Interviewer: The target is a phage tail assembly protein from unclassified Opitutaceae, possibly one domain of it: MTTIKLKHPFKKADGTECSEVTIRRPLVRDLRIMHNSGGTDFDKEARLAGNLAELSPEDIDRMDGADFLEVSKAAAGFISPRATT

The starting design is an 86-residue minibinder: SNVTKEEIEELGEKAIEAIKDGSKEPFDTFASTAFNLALELKKKNPLAKEVADKVFRLYRKYEDDLGPEAIETIKEIVELLKKLLS

Co-folded model of the target and the binder:
Amino acid sequence: MTTIKLKHPFKKADGTECSEVTIRRPLVRDLRIMHNSGGTDFDKEARLAGNLAELSPEDIDRMDGADFLEVSKAAAGFISPRATT
Amino acid sequence: SNVTKEEIEELGEKAIEAIKDGSKEPFDTFASTAFNLALELKKKNPLAKEVADKVFRLYRKYEDDLGPEAIETIKEIVELLKKLLS
């Protein structure tokens, strides 16, 4: 699991404040869901990041773009063989 | 959003200079600003969605593929955003 501190905390759909995001390692099911979703690469990565962070699509849409880019990069790092050691 | 053509142009230039000296922060600032701007412009021009995806793809490649190709992509994004801001 990896925890990312947000530069721009936001209020989730349930009214609670979110100031950090914890993402789990992806299961094959998570990757299949992402692969089968439509849209651009960023749409697919948003679906993956949301599933790994247990954030709804509404919550993801409330996130600052800079924080989303960072969370998405961290999620992709779990799968990438290029991860820095 | 109040980002001007001149501001996005300057951010792009700073990101390009950062490639030369290995600084990540100016590139991150450009990417986040361009991404947020493209998402806002998407509300009125659907072509801006493709710009948002192009910024996303650039950001994902940054740590592994930073070089002449990244410079050209940054310039391309800046010109597309300037056109959309017109």

Where do they meet?

Designer: Binder helices 2 and 3 cover a greasy patch of target Phe42, Phe68 and Leu69, ringed by charged residues. All structures and outcomes here, binding effects included, are predictions rather than measurements.

Interviewer: What does editing the binder to Asp53Glu+Arg60Val do?

Designer: Asp53 touches target Thr40 and hydrogen-bonds to the backbone of Asp41 and Phe42, close to Asp41's like charge; Arg60 pairs with target Glu45. The mutant is superior by the score and becomes the incumbent. Glu53 hydrogen-bonds to target Thr40 and packs against Phe42, though near Asp43. Val60 rests on target Ser72 and Lys73, while binder Lys61 takes over Glu45. Added packing may help, but neither edit is isolated.

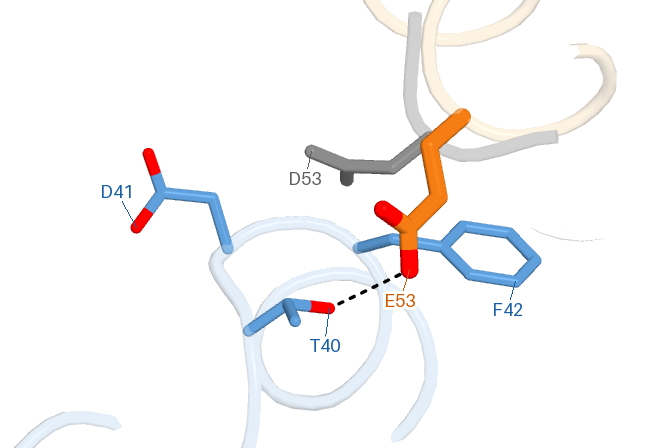
Asp53Glu beside target Thr40, Asp41 and Phe42, with old side chains gray, new ones orange and target residues blue. The close-ups each come from a single predicted structure, whose polar contacts are dashed; the discussion ignores those that don't recur across predictions.

Interviewer: And Phe35Met+Asp64Asn?

Designer: Phe35 contacts target Phe42, Gly65, Phe68 and Leu69; binder Asp64 forms a salt bridge with target Arg82. This mutant is inferior by the score. Met35 misses target Phe42 and neutral Asn64 loses the bridge. Either loss could outweigh the new contacts elsewhere.

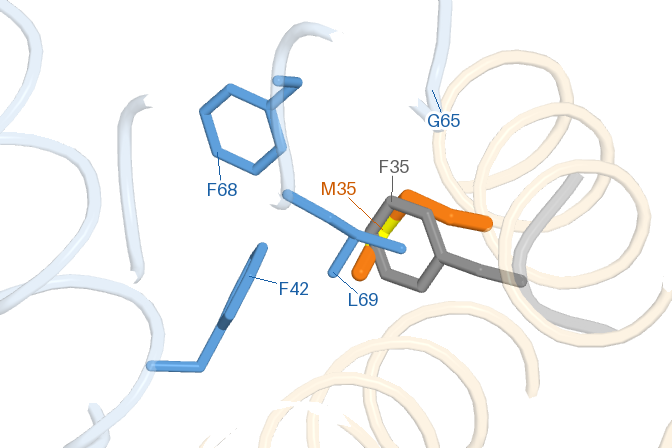
Phe35Met with target Phe42, Gly65, Phe68 and Leu69.

Interviewer: What about Asn36Ala+Lys61Tyr+Glu63Asp?

Designer: Asn36 hydrogen-bonds to target Asp64 and the Gly65 backbone. Lys61 and Glu63 pair with target Glu45 and Lys73, respectively. The result is far inferior by the score, with no reliable binding mode predicted. Alanine's inability to make those hydrogen bonds is one possible cause.

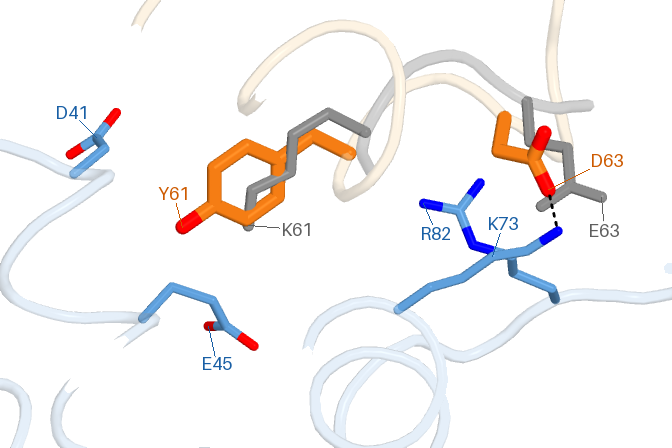
Glu63Asp and Lys61Tyr with target Asp41, Glu45, Lys73 and Arg82.

Interviewer: How does Ser32Lys+Tyr62Phe fare?

Designer: Ser32 lies against target Ala66; Tyr62 has no lasting contact. The score rates the mutant superior, so both edits stay. Lys32 keeps target Ala66 and reaches Glu70 for a salt bridge, despite nearby Lys7. That bridge might help, though Phe62, still off the target, could act indirectly.

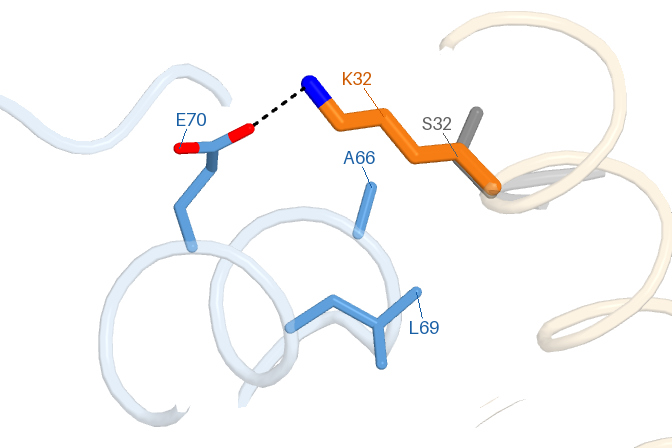
Ser32Lys with target Ala66, Leu69 and Glu70.

Interviewer: Leu39Pro+Glu53Asp?

Designer: Leu39 grazes target Gly65, and Glu53 holds Thr40 and Phe42. By the score, it is inferior. Pro39 makes no steady contact and may strain its helix; the shorter Asp53 retains only packing against target Thr40.

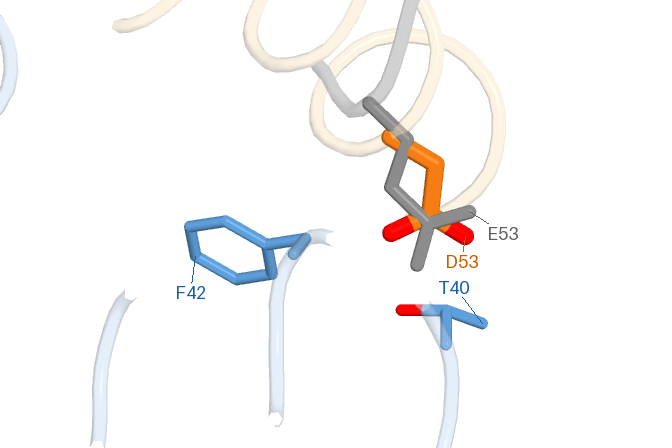
Glu53Asp beside target Thr40 and Phe42.

Interviewer: And Leu39Ser+Glu53Ser?

Designer: The same contacts with target Gly65, Thr40 and Phe42 are at stake. This one is far inferior by the score. Ser39 lets go, Ser53 only brushes its partners, and binder Phe56 loses target Phe68. Serine is probably too short here.

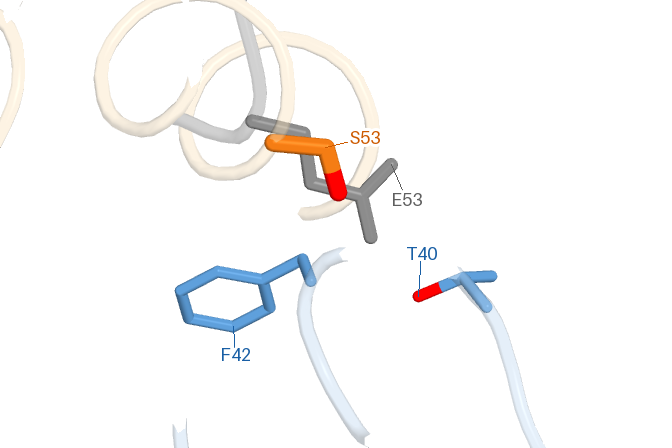
Glu53Ser beside target Thr40 and Phe42.

Interviewer: What happens with Phe56Asn+Tyr59Phe?

Designer: Phe56 sits among target Phe42, Glu45, Phe68 and Ser72. Tyr59 lies along target Leu69, Glu70 and Lys73, hydrogen-bonding to the latter two. The score finds the mutant far inferior. Asn56 hydrogen-bonds to target Glu45 and Ser72 but offers no ring, and Phe59 packs without its hydrogen bonds. Binder Lys61 also loses its bridge. The missing ring and hydroxyl may both matter.

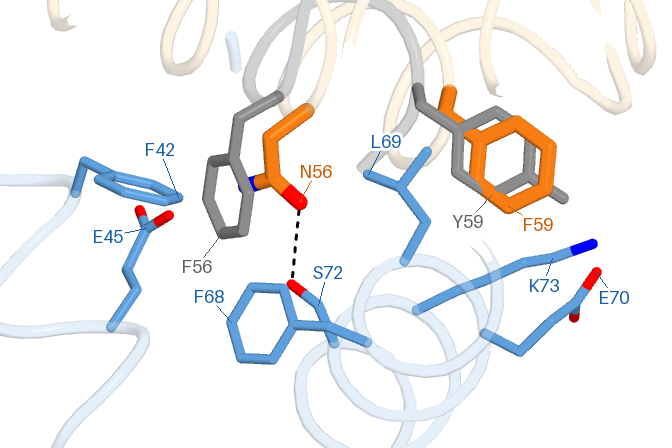
Phe56Asn and Tyr59Phe with target Phe42, Glu45, Phe68, Leu69, Glu70, Ser72 and Lys73.

Interviewer: Phe56Tyr+Gly67Val?

Designer: Phe56 occupies that same pocket; Gly67, in binder helix 4, has no stable contact. It comes out far inferior by the score, and its placement is uncertain. The hydroxyl might crowd the pocket, or valine might disturb the binder's fold.

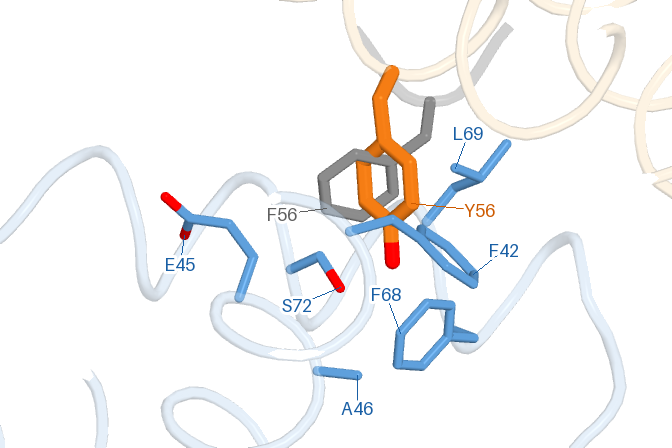
Phe56Tyr laid onto the incumbent's pose, with target Phe42, Glu45, Ala46, Phe68, Leu69 and Ser72.

Interviewer: What of Lys32Ala+Glu63Asp?

Designer: Lys32 contacts target Ala66 and Glu70, and Glu63 leans on target Lys73. The mutant is about level by the score, so the incumbent stays. Ala32 keeps only target Ala66, and Asp63 scarcely reaches Lys73. The Lys32 bridge thus looks dispensable, perhaps offset by repulsion from target Lys7.

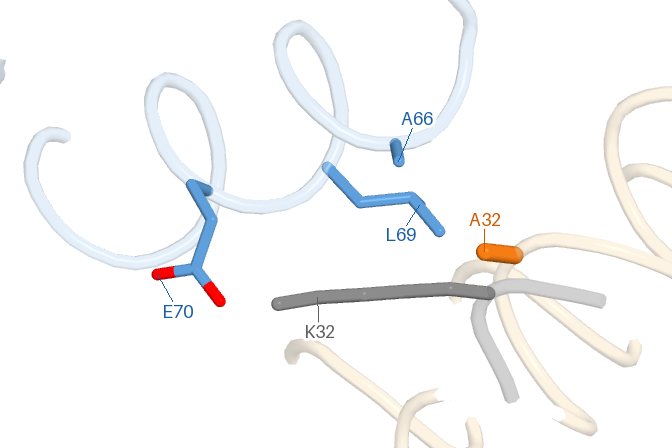
Lys32Ala with target Ala66, Leu69 and Glu70.

Interviewer: And Ala48Gly+Glu63Asp+Asp64Pro?

Designer: Ala48 has no steady partner, Glu63 touches target Lys73, and binder Asp64 now just skims target Ala83. Superior by the score, this becomes the incumbent. None of the new residues holds the target steadily, so contacts don't explain it. Proline might stiffen the loop.

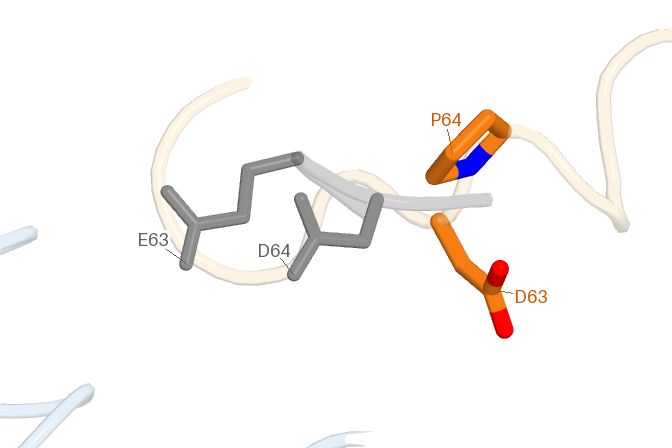
Glu63Asp and Asp64Pro, with the earlier binder laid onto the new pose and no target residue close enough to draw.

Interviewer: Asn36Ile+Tyr59Ile?

Designer: Asn36 hydrogen-bonds to target Asp64 and Gly65, and Tyr59 to target Glu70. The pair is far inferior by the score, yielding no trustworthy complex. Isoleucine's side chain cannot hydrogen-bond, which plausibly costs both anchors.

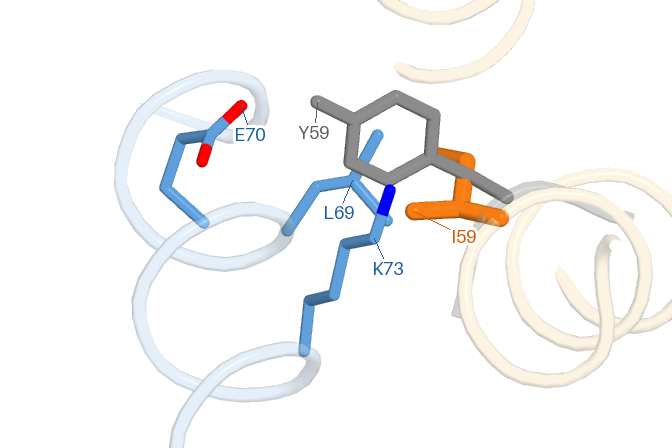
Tyr59Ile laid onto the incumbent's pose, with target Leu69, Glu70 and Lys73.

Interviewer: How about Asn36Ser+Lys49Tyr?

Designer: Asn36 has those same bonds, and Lys49 pairs with target Asp43. By the score, the mutant is far inferior. Ser36 only grazes target Gly65 and Ala66, and Tyr49 finds no partner. Serine seemingly lacks the reach, and tyrosine the charge.

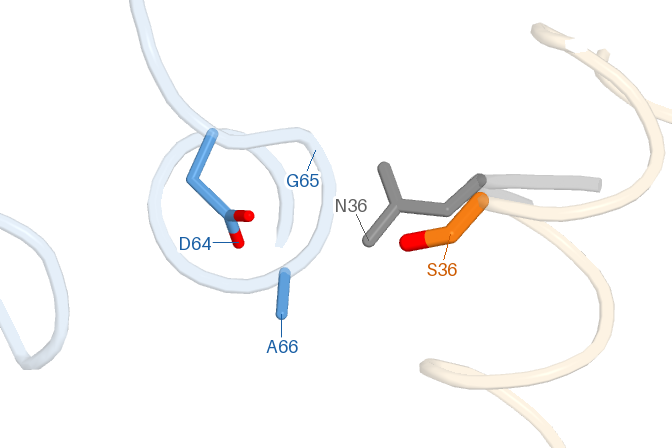
Asn36Ser with target Asp64, Gly65 and Ala66.

Interviewer: Phe35Leu+Asn36Ile?

Designer: Phe35 covers the greasy patch, and both residues touch target Gly65. The score marks this far inferior, with no dependable pose. Reduced packing and lost hydrogen bonds could each be responsible.

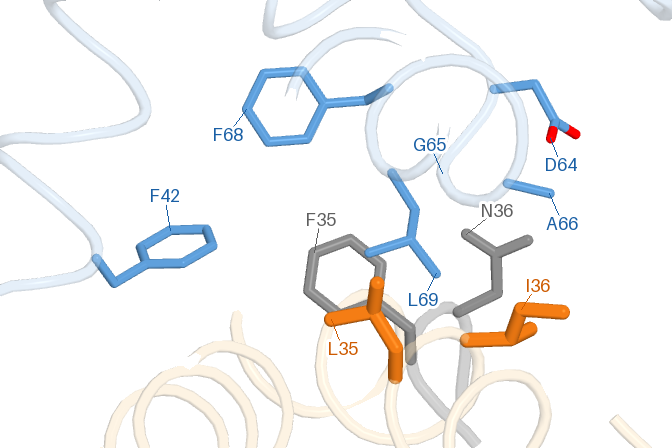
Phe35Leu and Asn36Ile with target Phe42, Asp64, Gly65, Ala66, Phe68 and Leu69.

Interviewer: And Asn36Asp+Phe56Tyr?

Designer: Asn36 bonds to target Asp64 and Gly65; Phe56 fills its pocket, now touching target Leu69 too. The mutant is far inferior by the score. Asp36 loses its hydrogen bonds and faces target Asp64's like charge, a likely penalty. Tyr56 gains a hydrogen bond to target Glu45 but gives up Leu69.

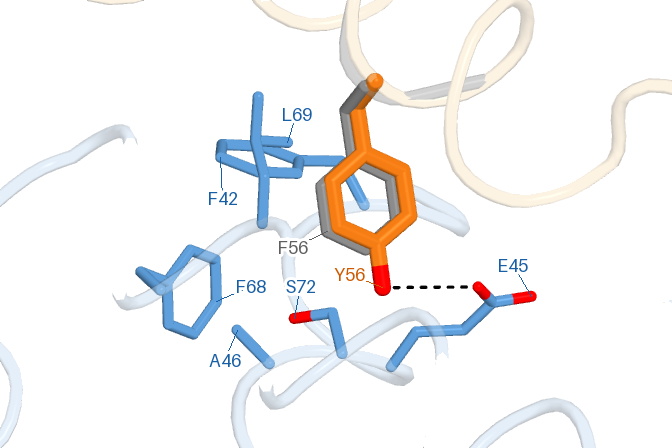
Phe56Tyr with target Phe42, Glu45, Ala46, Phe68, Leu69 and Ser72.

Interviewer: What does Glu53Lys+Phe56Glu do?

Designer: Glu53 holds target Thr40, and both residues pack against target Phe42. It proves far inferior by the score. Lys53 disengages despite the acidic surroundings. Glu56 hydrogen-bonds to target Ser72 but loses Glu45 and Phe68, and binder Lys61's bridge goes. An acid probably suits this greasy pocket beside target Glu45 poorly.

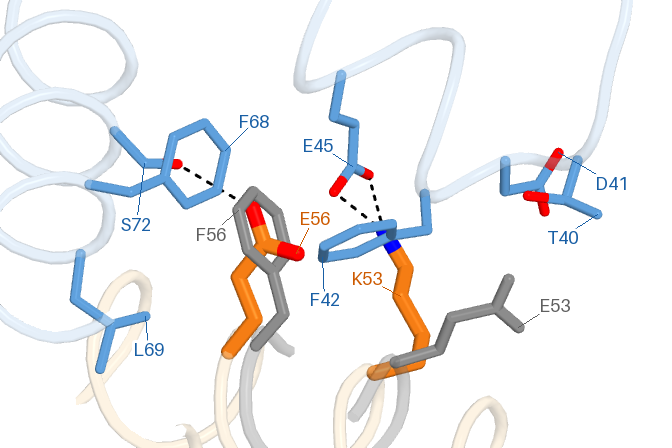
Phe56Glu and Glu53Lys with target Thr40, Asp41, Phe42, Glu45, Phe68, Leu69 and Ser72.

Interviewer: Ala31Phe+Val60Ala?

Designer: Ala31 brushes target Leu69; Val60 rests on target Ser72 and Lys73. The score judges it far inferior. Phe31 adds no real contact, Ala60 merely skims target Ala76, and binder Tyr59 stops packing against target Glu70. Valine's bulk may support this edge, even though binder Arg57 gains a bridge to target Asp41 in the mutant.

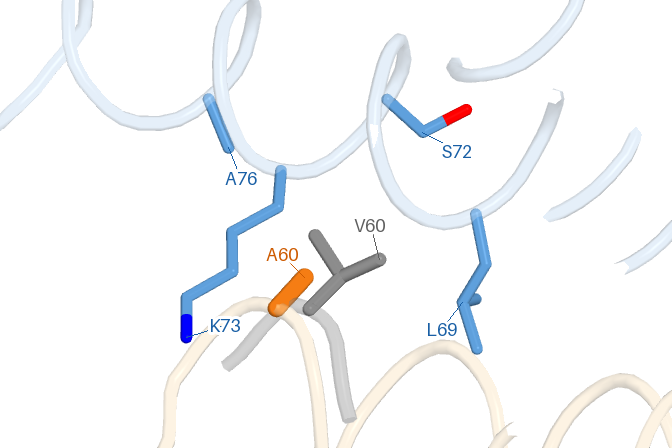
Val60Ala with target Leu69, Ser72, Lys73 and Ala76.

Interviewer: What about Lys49Arg+Tyr59Asn?

Designer: Lys49 pairs with target Asp43, while Tyr59 spans target Leu69, Glu70 and Lys73. This mutant is far inferior by the score. Arg49 preserves the bridge, but Asn59 reaches only target Leu69, hydrogen-bonding to its backbone. The lost ring is the likelier cause.

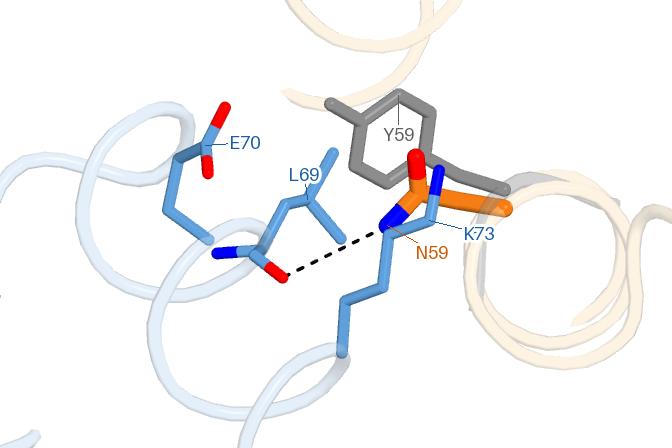
Tyr59Asn with target Leu69, Glu70 and Lys73.

Interviewer: Ala31Pro+Asn36Phe?

Designer: Ala31 lightly touches target Leu69, and Asn36 bonds to target Asp64 and Gly65. By the score it is far inferior, and no convincing pose emerges. Proline may kink helix 2, and phenylalanine cannot replace the amide's hydrogen bonds.

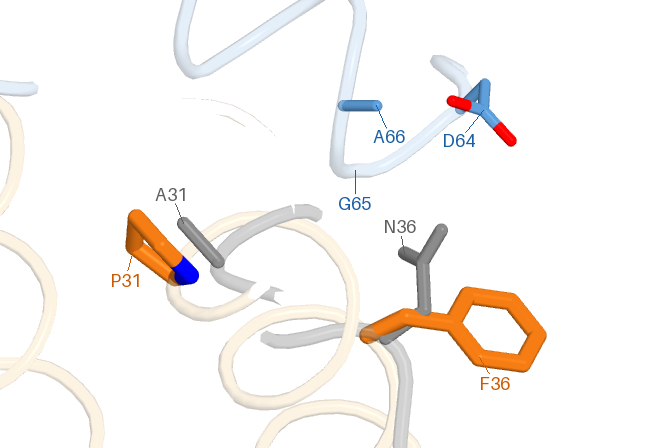
Asn36Phe and Ala31Pro with target Asp64, Gly65 and Ala66.

Interviewer: And Phe56His+Lys61Tyr?

Designer: Phe56 contacts target Phe42, Glu45, Phe68, Leu69 and Ser72; Lys61 pairs with Glu45. The mutant is superior by the score and becomes the incumbent. His56 loses target Phe68 but keeps the other packing partners Phe42, Glu45 and Leu69, and hydrogen-bonds to Ser72. Tyr61 hydrogen-bonds to target Glu45 and packs against it and Ala76. Rings that both pack and hydrogen-bond may suit this partly polar edge, though the credit cannot be divided.

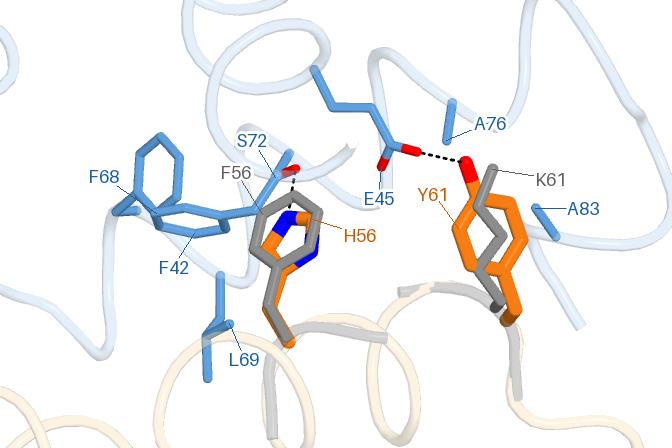
Phe56His and Lys61Tyr with target Phe42, Glu45, Phe68, Leu69, Ser72, Ala76 and Ala83.

Interviewer: Which design is best overall?

Designer: That one, far superior to the start by the score, with a confidently predicted interface. It carries Ser32Lys+Ala48Gly+Asp53Glu+Phe56His+Arg60Val+Lys61Tyr+Tyr62Phe+Glu63Asp+Asp64Pro, and its Asp63 now pairs with target Arg82.

Its sequence is: SNVTKEEIEELGEKAIEAIKDGSKEPFDTFAKTAFNLALELKKKNPLGKEVAEKVHRLYVYFDPDLGPEAIETIKEIVELLKKLLS

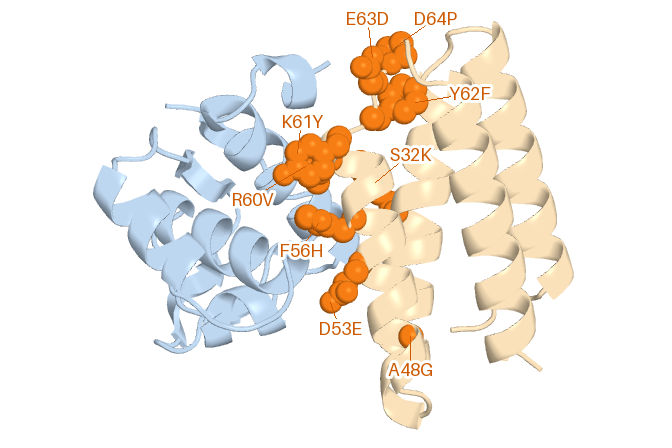
The whole final complex, target pale blue and binder pale orange, with side chains that differ from the start as orange spheres.

Interviewer: What does this target want from a binder?

Designer: The predictions favor Phe35 on the target's greasy patch, Asn36's amide at target Gly65, and a compact ring at 56, either histidine alongside Tyr61 or phenylalanine. Around that core, they favor a positive residue at 49 for target Asp43, Glu53 reaching target Thr40, Tyr59 and Val60 along the target's Leu69 to Lys73 stretch, and Tyr61 at target Glu45. Position 32 appears more tolerant.

They disfavor replacing Asn36, shortening 53, 59 or 60, putting tyrosine or a ringless polar residue at 56, and placing proline in helix 2. Since every mutant combines edits, these preferences remain inferences.